Side-chain swaps in a minibinder for an integrase DNA-binding domain

The binder covered one face of a helix, along with two nearby loop segments, on an integrase DNA-binding domain-containing protein from Rhodobacterales. This surface mixed exposed hydrophobic side chains with charged ones. All structures and outcomes here were computed, and none was checked by experiment.

Target: MATLNPNTHVLLDGEVKVYKRPNSKRWQATFKIDEHWIRISTGKRDLEEAKTVAREQYLDYRFRAKHDLTVVTKRFEDVAL

Starting binder, 89 residues: MSFFKVFFAALKKLGLPEEFMNAVKKAAGELEKEKDLDMDAAIKIMIRYFDRFMRAVKRAKSKKELRREARRITRDFRRDARRLARRAQ

A model of the two together, with the target as the first chain:
């Protein structure tokens, strides 16, 4: 269940969280990629800017993980018959 | 929004031919211009369609088969993107 409080914000139906640590001026983000929790600093003091960074990083990590495991070994150019 | 750029870069790394890249970018343009866009829904669509393109690349046994599947996936992406854009209006 997603619960709003001033220091934790949930995105993408719980897939991404944006939060502040005590004594931190900048927002952190956490999300799960292939059974591993990733934590990053967004580098942003503004919440909406931090949410944007969190979404972008989630997408980048997600696509990179899939490329590394499945697609890197085969591409359109490499399909031969 | 820069998550569109992340999506396009990911599709390019799959080796998606330019005609499909251009079609996907044009359809995504319908989303980019909406000021009330549901960003989470857009990201879910991008994840779904990246996964579909990736599976098509993995499964294809020829360039002809891959182009046929990519054409179908691109058509479906256009439909879903337009539907989401209309909801944001």
């Amino acid at each position: 269940m997603a619960t709003l409080n001033p220091n934790t914000h949930v995105l993408l139906d719980g897939e991404v969280k944006v939060y502040k640590r005590p004594n931190s001026k900048r927002w952190q983000a956490t999300f799960k990629i292939d059974e591993h929790w990733i934590r990053i600093s967004t580098g942003k003091r503004d919440l909406e800017e931090a949410k944007t960074v969190a979404r972008e990083q989630y997408l980048d990590y997600r696509f990179r993980a899939k490329h590394d495991l499945t697609v890197v070994t085969k591409r359109f150019e490499d399909v031969a018959l | 929004m820069s998550f569109f750029k992340v999506f396009f870069a990911a599709l390019k790394k799959l080796g998606l031919p330019e005609e499909f890249m251009n079609a996907v970018k044009k359809a995504a343009g319908e989303l980019e211009k909406e000021k009330d866009l549901d960003m989470d829904a857009a990201i879910k669509i991008m994840i779904r369609y990246f996964d579909r393109f990736m599976r098509a690349v993995k499964r294809a046994k020829s360039k002809k088969e891959l182009r046929r599947e990519a054409r179908r996936i691109t058509r479906d992406f256009r439909r879903d993107a337009r539907r989401l854009a209309r909801r944001a209006q």

Each candidate was made from the best design so far, called the reference, and compared with it. Residues belong to the binder unless marked as the target's.

1. A10G+M39P+D40E+K61L. A10 lay against target F63 and M39 against target R55. D40 engaged target L12 and R55, while K61 grazed the target's tail. The set was predicted to be severely damaging, and no reliable pose emerged. Glycine and proline may have unsettled their helices, but no swap could be singled out.

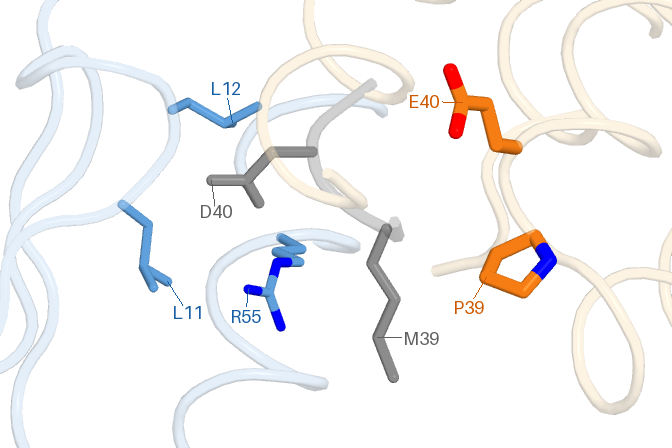
D40E and M39P overlaid on the earlier pose near target L11, L12 and R55, with old side chains gray, new ones orange and target residues blue. Dashes in these pictures mark polar contacts in a single prediction; a bond that most other predictions lack is treated as absent in the text.

2. R59N. R59, in helix 3, had no lasting contact with the target. The swap was predicted to be tolerated, and the reference stayed. Asparagine made no steady contact either, which probably explains the indifference.

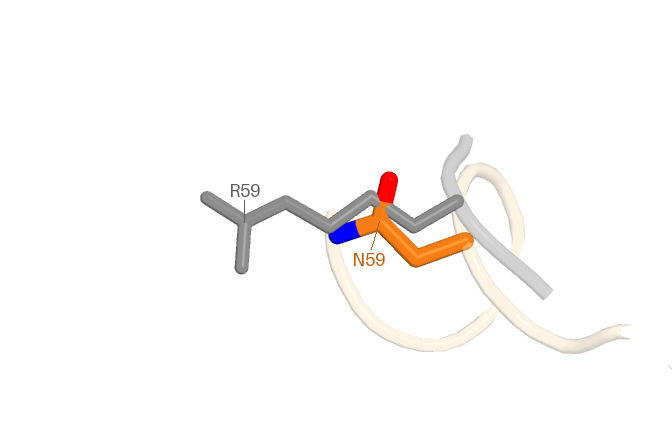
R59N, with no target residue near enough to draw.

3. F50H. F50, in helix 3, rested on target F63 and K66. Predicted affinity was higher, and this became the reference. Histidine kept the F63 contact and hydrogen-bonded to target H67. A ring with polar nitrogens seemed to suit this border between aromatic and polar surface.

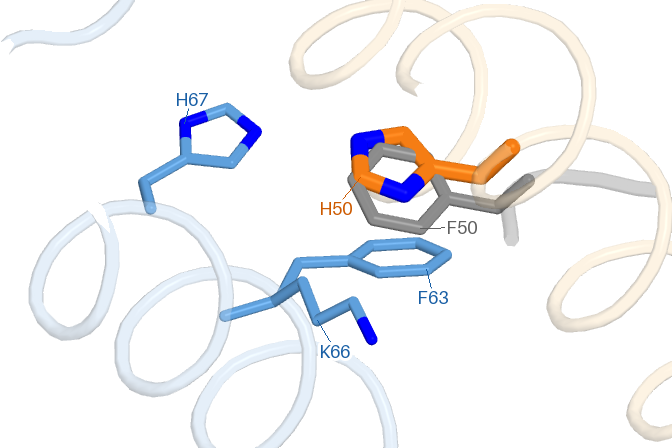
F50H with target F63, K66 and H67.

4. I43V. I43, also in helix 3, sat against target L12 and R55. The swap was predicted to be advantageous and was carried forward. Valine kept both neighbors and added target L59, so the smaller branched side chain may have let the helix settle more snugly.

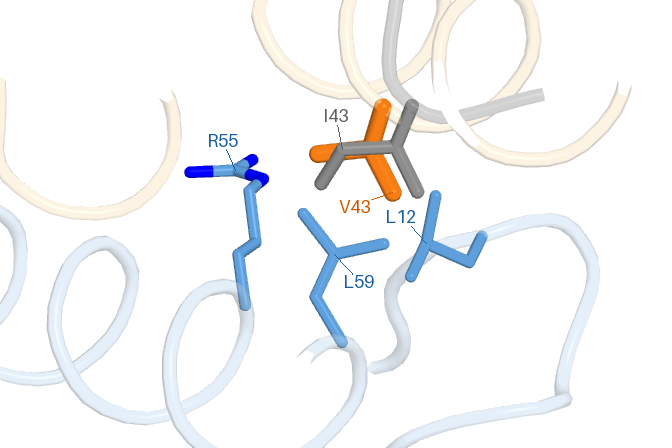
I43V with target L12, R55 and L59.

5. F7L+E19G+H50L+M54R. F7 and H50 both met target F63, with H50 also bonded to target H67. M54 touched target K66, and E19 had no steady partner. Predicted affinity was far lower, with no dependable pose. Removing both rings from F63 and bringing arginine near a target lysine were plausible causes, though neither was isolated.

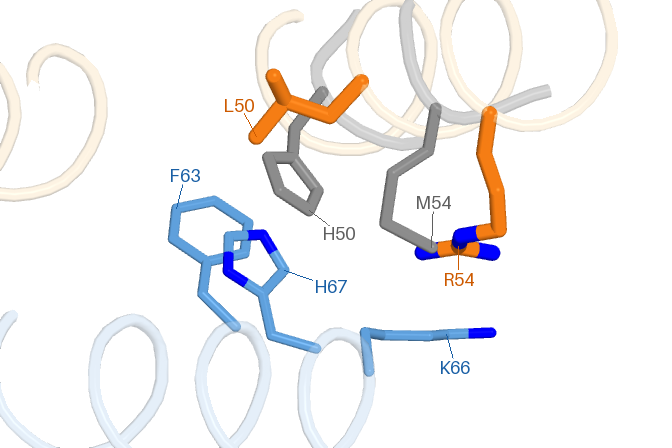
M54R and H50L overlaid on the earlier pose near target F63, K66 and H67.

6. F7M+G15I+I47Q+H50M. F7 and H50 contacted target F63, and H50 also target H67. G15, in a loop, brushed target R75 and F76, while I47 lay on target L59 and R62. The combination was predicted to be highly damaging. The binder shifted, and although Q47 kept its neighbors and D51 gained polar contacts, M7 and V6 left F63 and M50 lacked the hydrogen bond. Poorer coverage of F63 probably contributed.

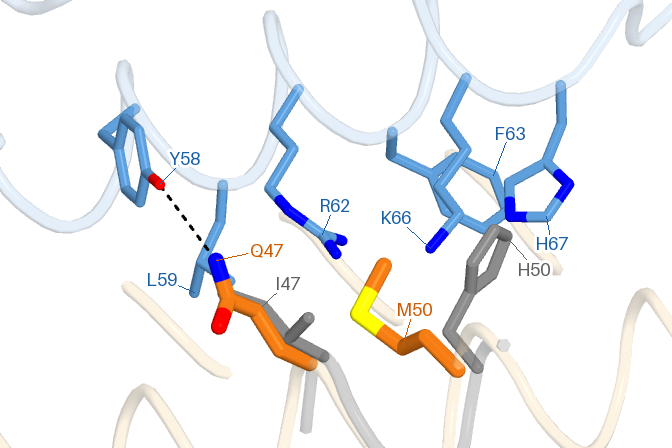
I47Q and H50M with target Y58, L59, R62, F63, K66 and H67.

7. A10R+D40A+F53Y+S62A. A10 faced target F63, and D40 bonded to target L12 and R55. F53 had no regular partner, and S62 skimmed target V79 and A80. Predicted affinity was much lower, and the pose could not be assigned with confidence. Arginine may have crowded F63, and alanine could not supply the polar bonds of D40.

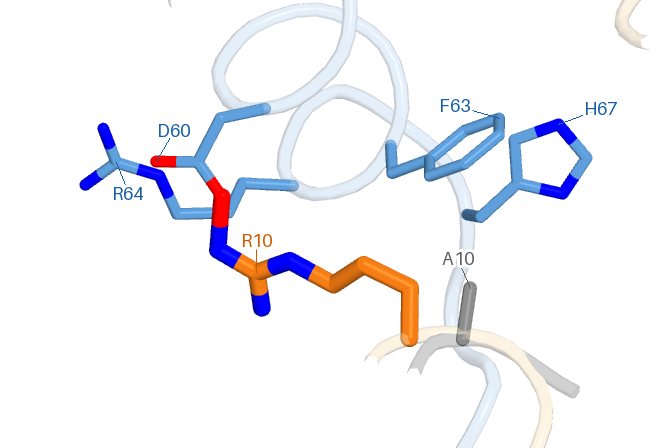
A10R with target D60, F63, R64 and H67.

8. M39A. M39, in helix 3, leaned on target R55. Alanine was predicted to be tolerated but was not adopted here. It still touched R55, suggesting that methionine's length added little.

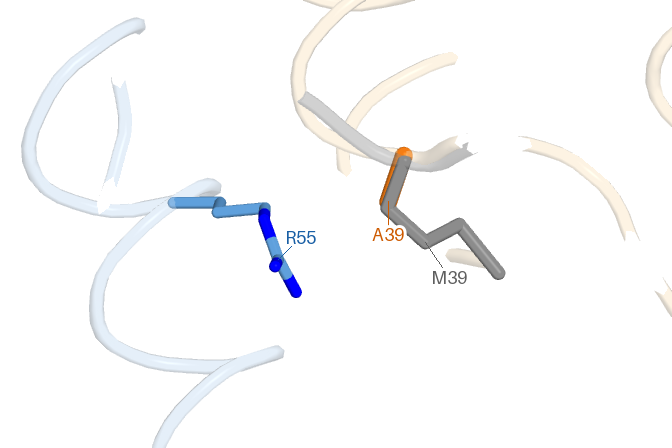
M39A with target R55.

9. K44R. K44, in helix 3, formed a salt bridge with target D13. Predicted affinity was essentially unchanged, so the reference stood. Arginine preserved the bridge, and either positive side chain appeared to serve.

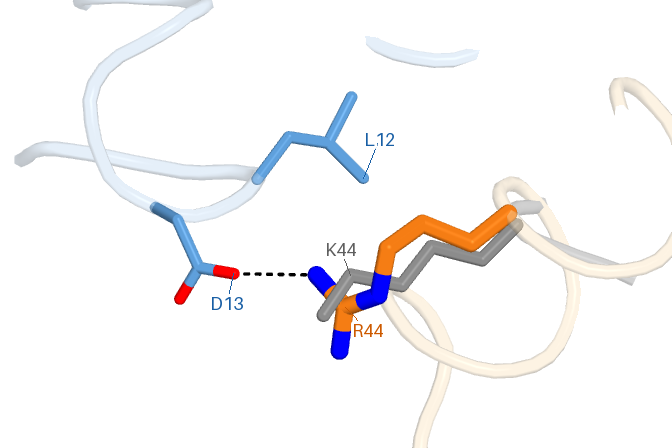
K44R with target L12 and D13.

10. D40S. D40, in helix 3, lay against target L12, hydrogen-bonded to its backbone and formed a salt bridge with target R55. This single swap was predicted to be severely damaging. Serine only grazed L12 and made neither bond, and distant A70 lost target F76. Aspartate's charge and reach probably anchored this end of the interface, consistent with the poor showing of the sets containing D40A and D40E.

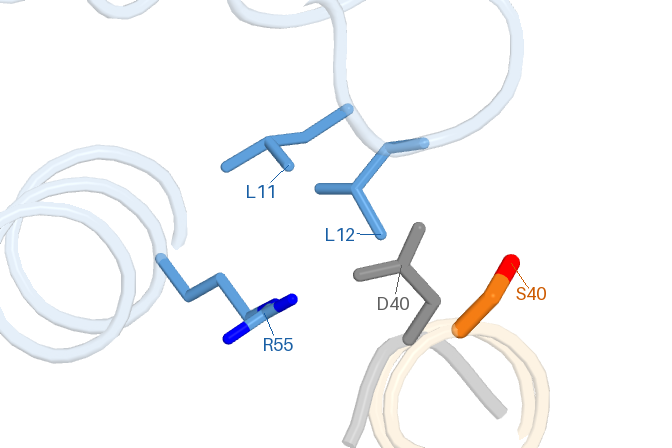
D40S with target L11, L12 and R55.

11. V6Q+P17Y+V43L+D51A. V6 covered target L59, D60 and F63, and P17 touched target F76. V43 met target L12, R55 and L59, while D51 formed a salt bridge with target R62. Predicted affinity was far lower, and no trustworthy pose was found. A polar group on the hydrophobic patch, a bulkier residue at 43 or the removed charge could each have contributed.

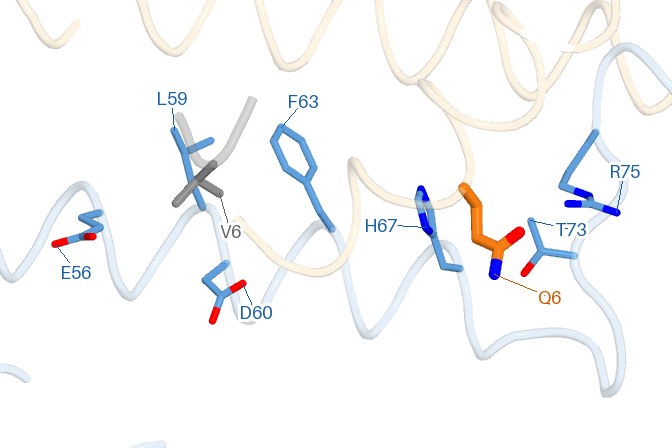
V6Q overlaid on the earlier pose near target E56, L59, D60, F63, H67, T73 and R75.

12. S2D. S2, at the start of helix 1, hydrogen-bonded to target E56. The swap was predicted to be tolerated and left the reference in place. Aspartate lost the bond and set like charges together, so this edge contact apparently mattered little.

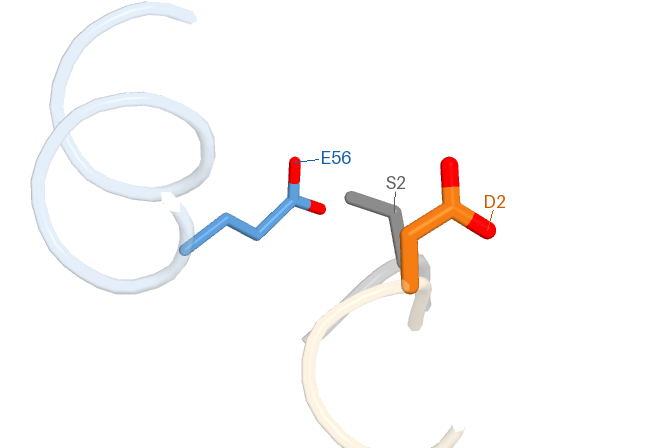
S2D with target E56.

13. F3R+L14I+M39A+L66F. F3 lay on target E56 and L59, and L14 shared a backbone hydrogen bond with target F76. M39 touched target R55, and L66 met target F76 and V79. Together the swaps were predicted to be advantageous, and all four entered the reference. R3 had no steady partner, I14 only brushed target H67 and F76, A39 kept R55 and F66 kept F76. M46 gained target L59, but S2, L16 and M54 lost contacts. These changes did not readily explain the gain, and no one swap could be credited.

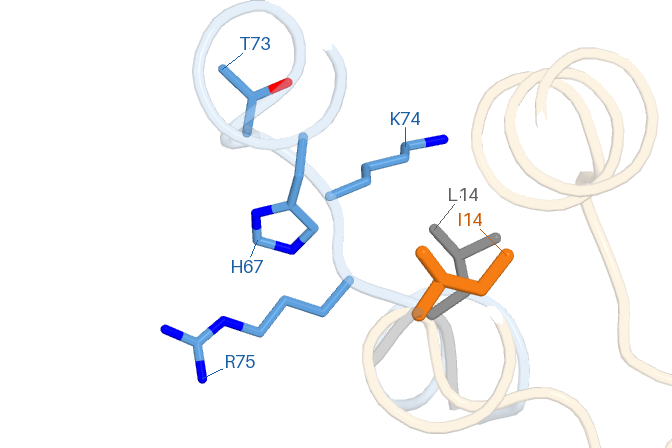
L14I with target H67, T73, K74 and R75.

14. I14M. I14, in helix 1, made glancing contact with target H67 and F76. Predicted affinity stayed level, and isoleucine was retained. Methionine had no persistent contact, suggesting that this side chain contributed little.

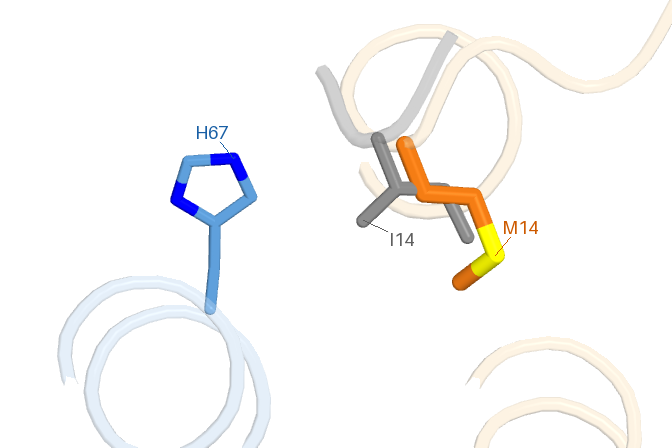
I14M with target H67.

15. K13L+K44R+I47V+S62P. K13 touched target H67, K44 paired with target D13, I47 lay on target L59 and R62, and S62 grazed target V79. The set was predicted to be tolerated, without displacing the reference. L13 and R44 kept their partners, V47 kept only R62, and P62 had none. New contacts with target Y58 and K66 may have offset losses at target T70 and F76.

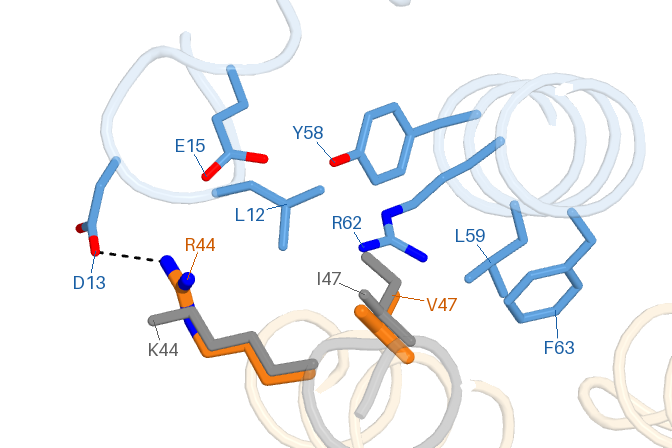
I47V and K44R with target L12, D13, E15, Y58, L59, R62 and F63.

16. S2N+F7S+A27S+A39M. F7 rested on target F63 and A39 on target R55, while S2 and A27 had no stable contacts. The candidate was predicted to be strongly damaging. The binder moved, S7 only skimmed target E56 and L59, and V6 lost target L59 and F63. M39 still met R55 and had been interchangeable with alanine earlier, so losing the F7 ring was the likeliest cause, though it was not tested alone.

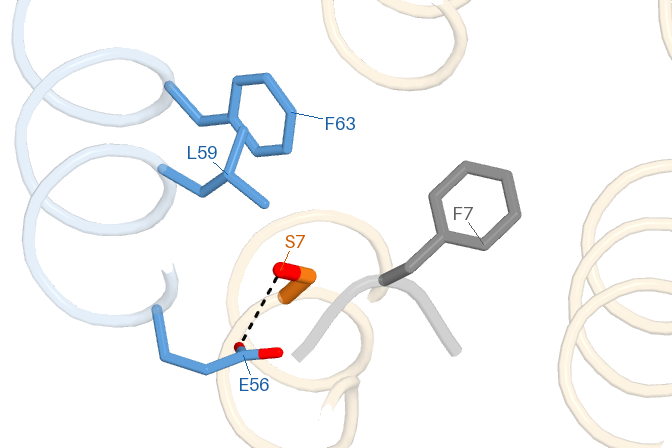
F7S with target E56, L59 and F63.

17. V57A. V57, late in helix 3, sat against target F76. Predicted affinity was about the same, and valine stayed. A57 made a backbone hydrogen bond with target R75, and M54 regained target K66, perhaps compensating for the lost packing.

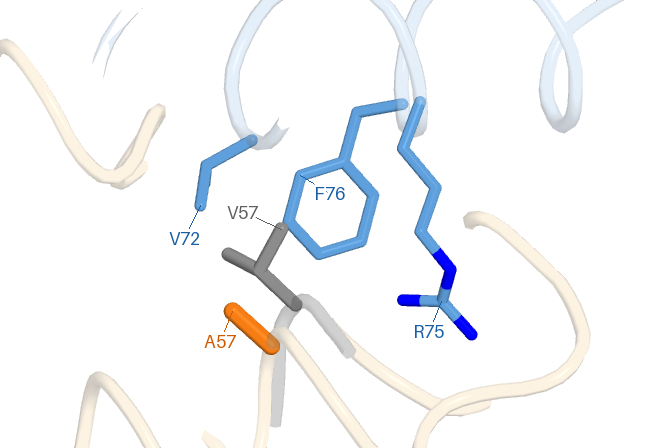
V57A with target V72, R75 and F76.

The best design carried F3R+L14I+M39A+I43V+F50H+L66F. Its predicted affinity was far higher than that of the start, and its interface was modelled with confidence.

Final binder: MSRFKVFFAALKKIGLPEEFMNAVKKAAGELEKEKDLDADAAVKIMIRYHDRFMRAVKRAKSKKEFRREARRITRDFRRDARRLARRAQ

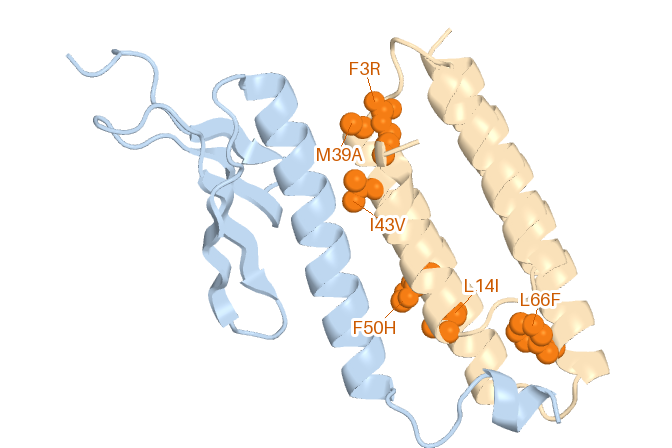
The whole final complex, with the target pale blue, the binder pale orange and side chains that differ from the start as orange spheres.

The predictions favored hydrophobic cover over target L59 and F63, supplied by V6, F7, A10, V43, M46 and I47, with V57 and F66 on target F76. The clearest preferences were aspartate at 40, bonded to target L12 and R55, compact valine at 43, and histidine at 50. H50 finally lay against target F63 and K66, so its earlier hydrogen bond to target H67 may not have been the whole benefit. A positive residue at 44 complemented target D13, and D51 paired with target R62. Positions 2, 14, 39, 57 and 59 accepted some variation.

The predictions argued most directly against replacing D40 with a short, neutral side chain. They also disfavored losing the ring at 7, making 6 polar or replacing the alanine at 10, although those warnings came only from combined swaps.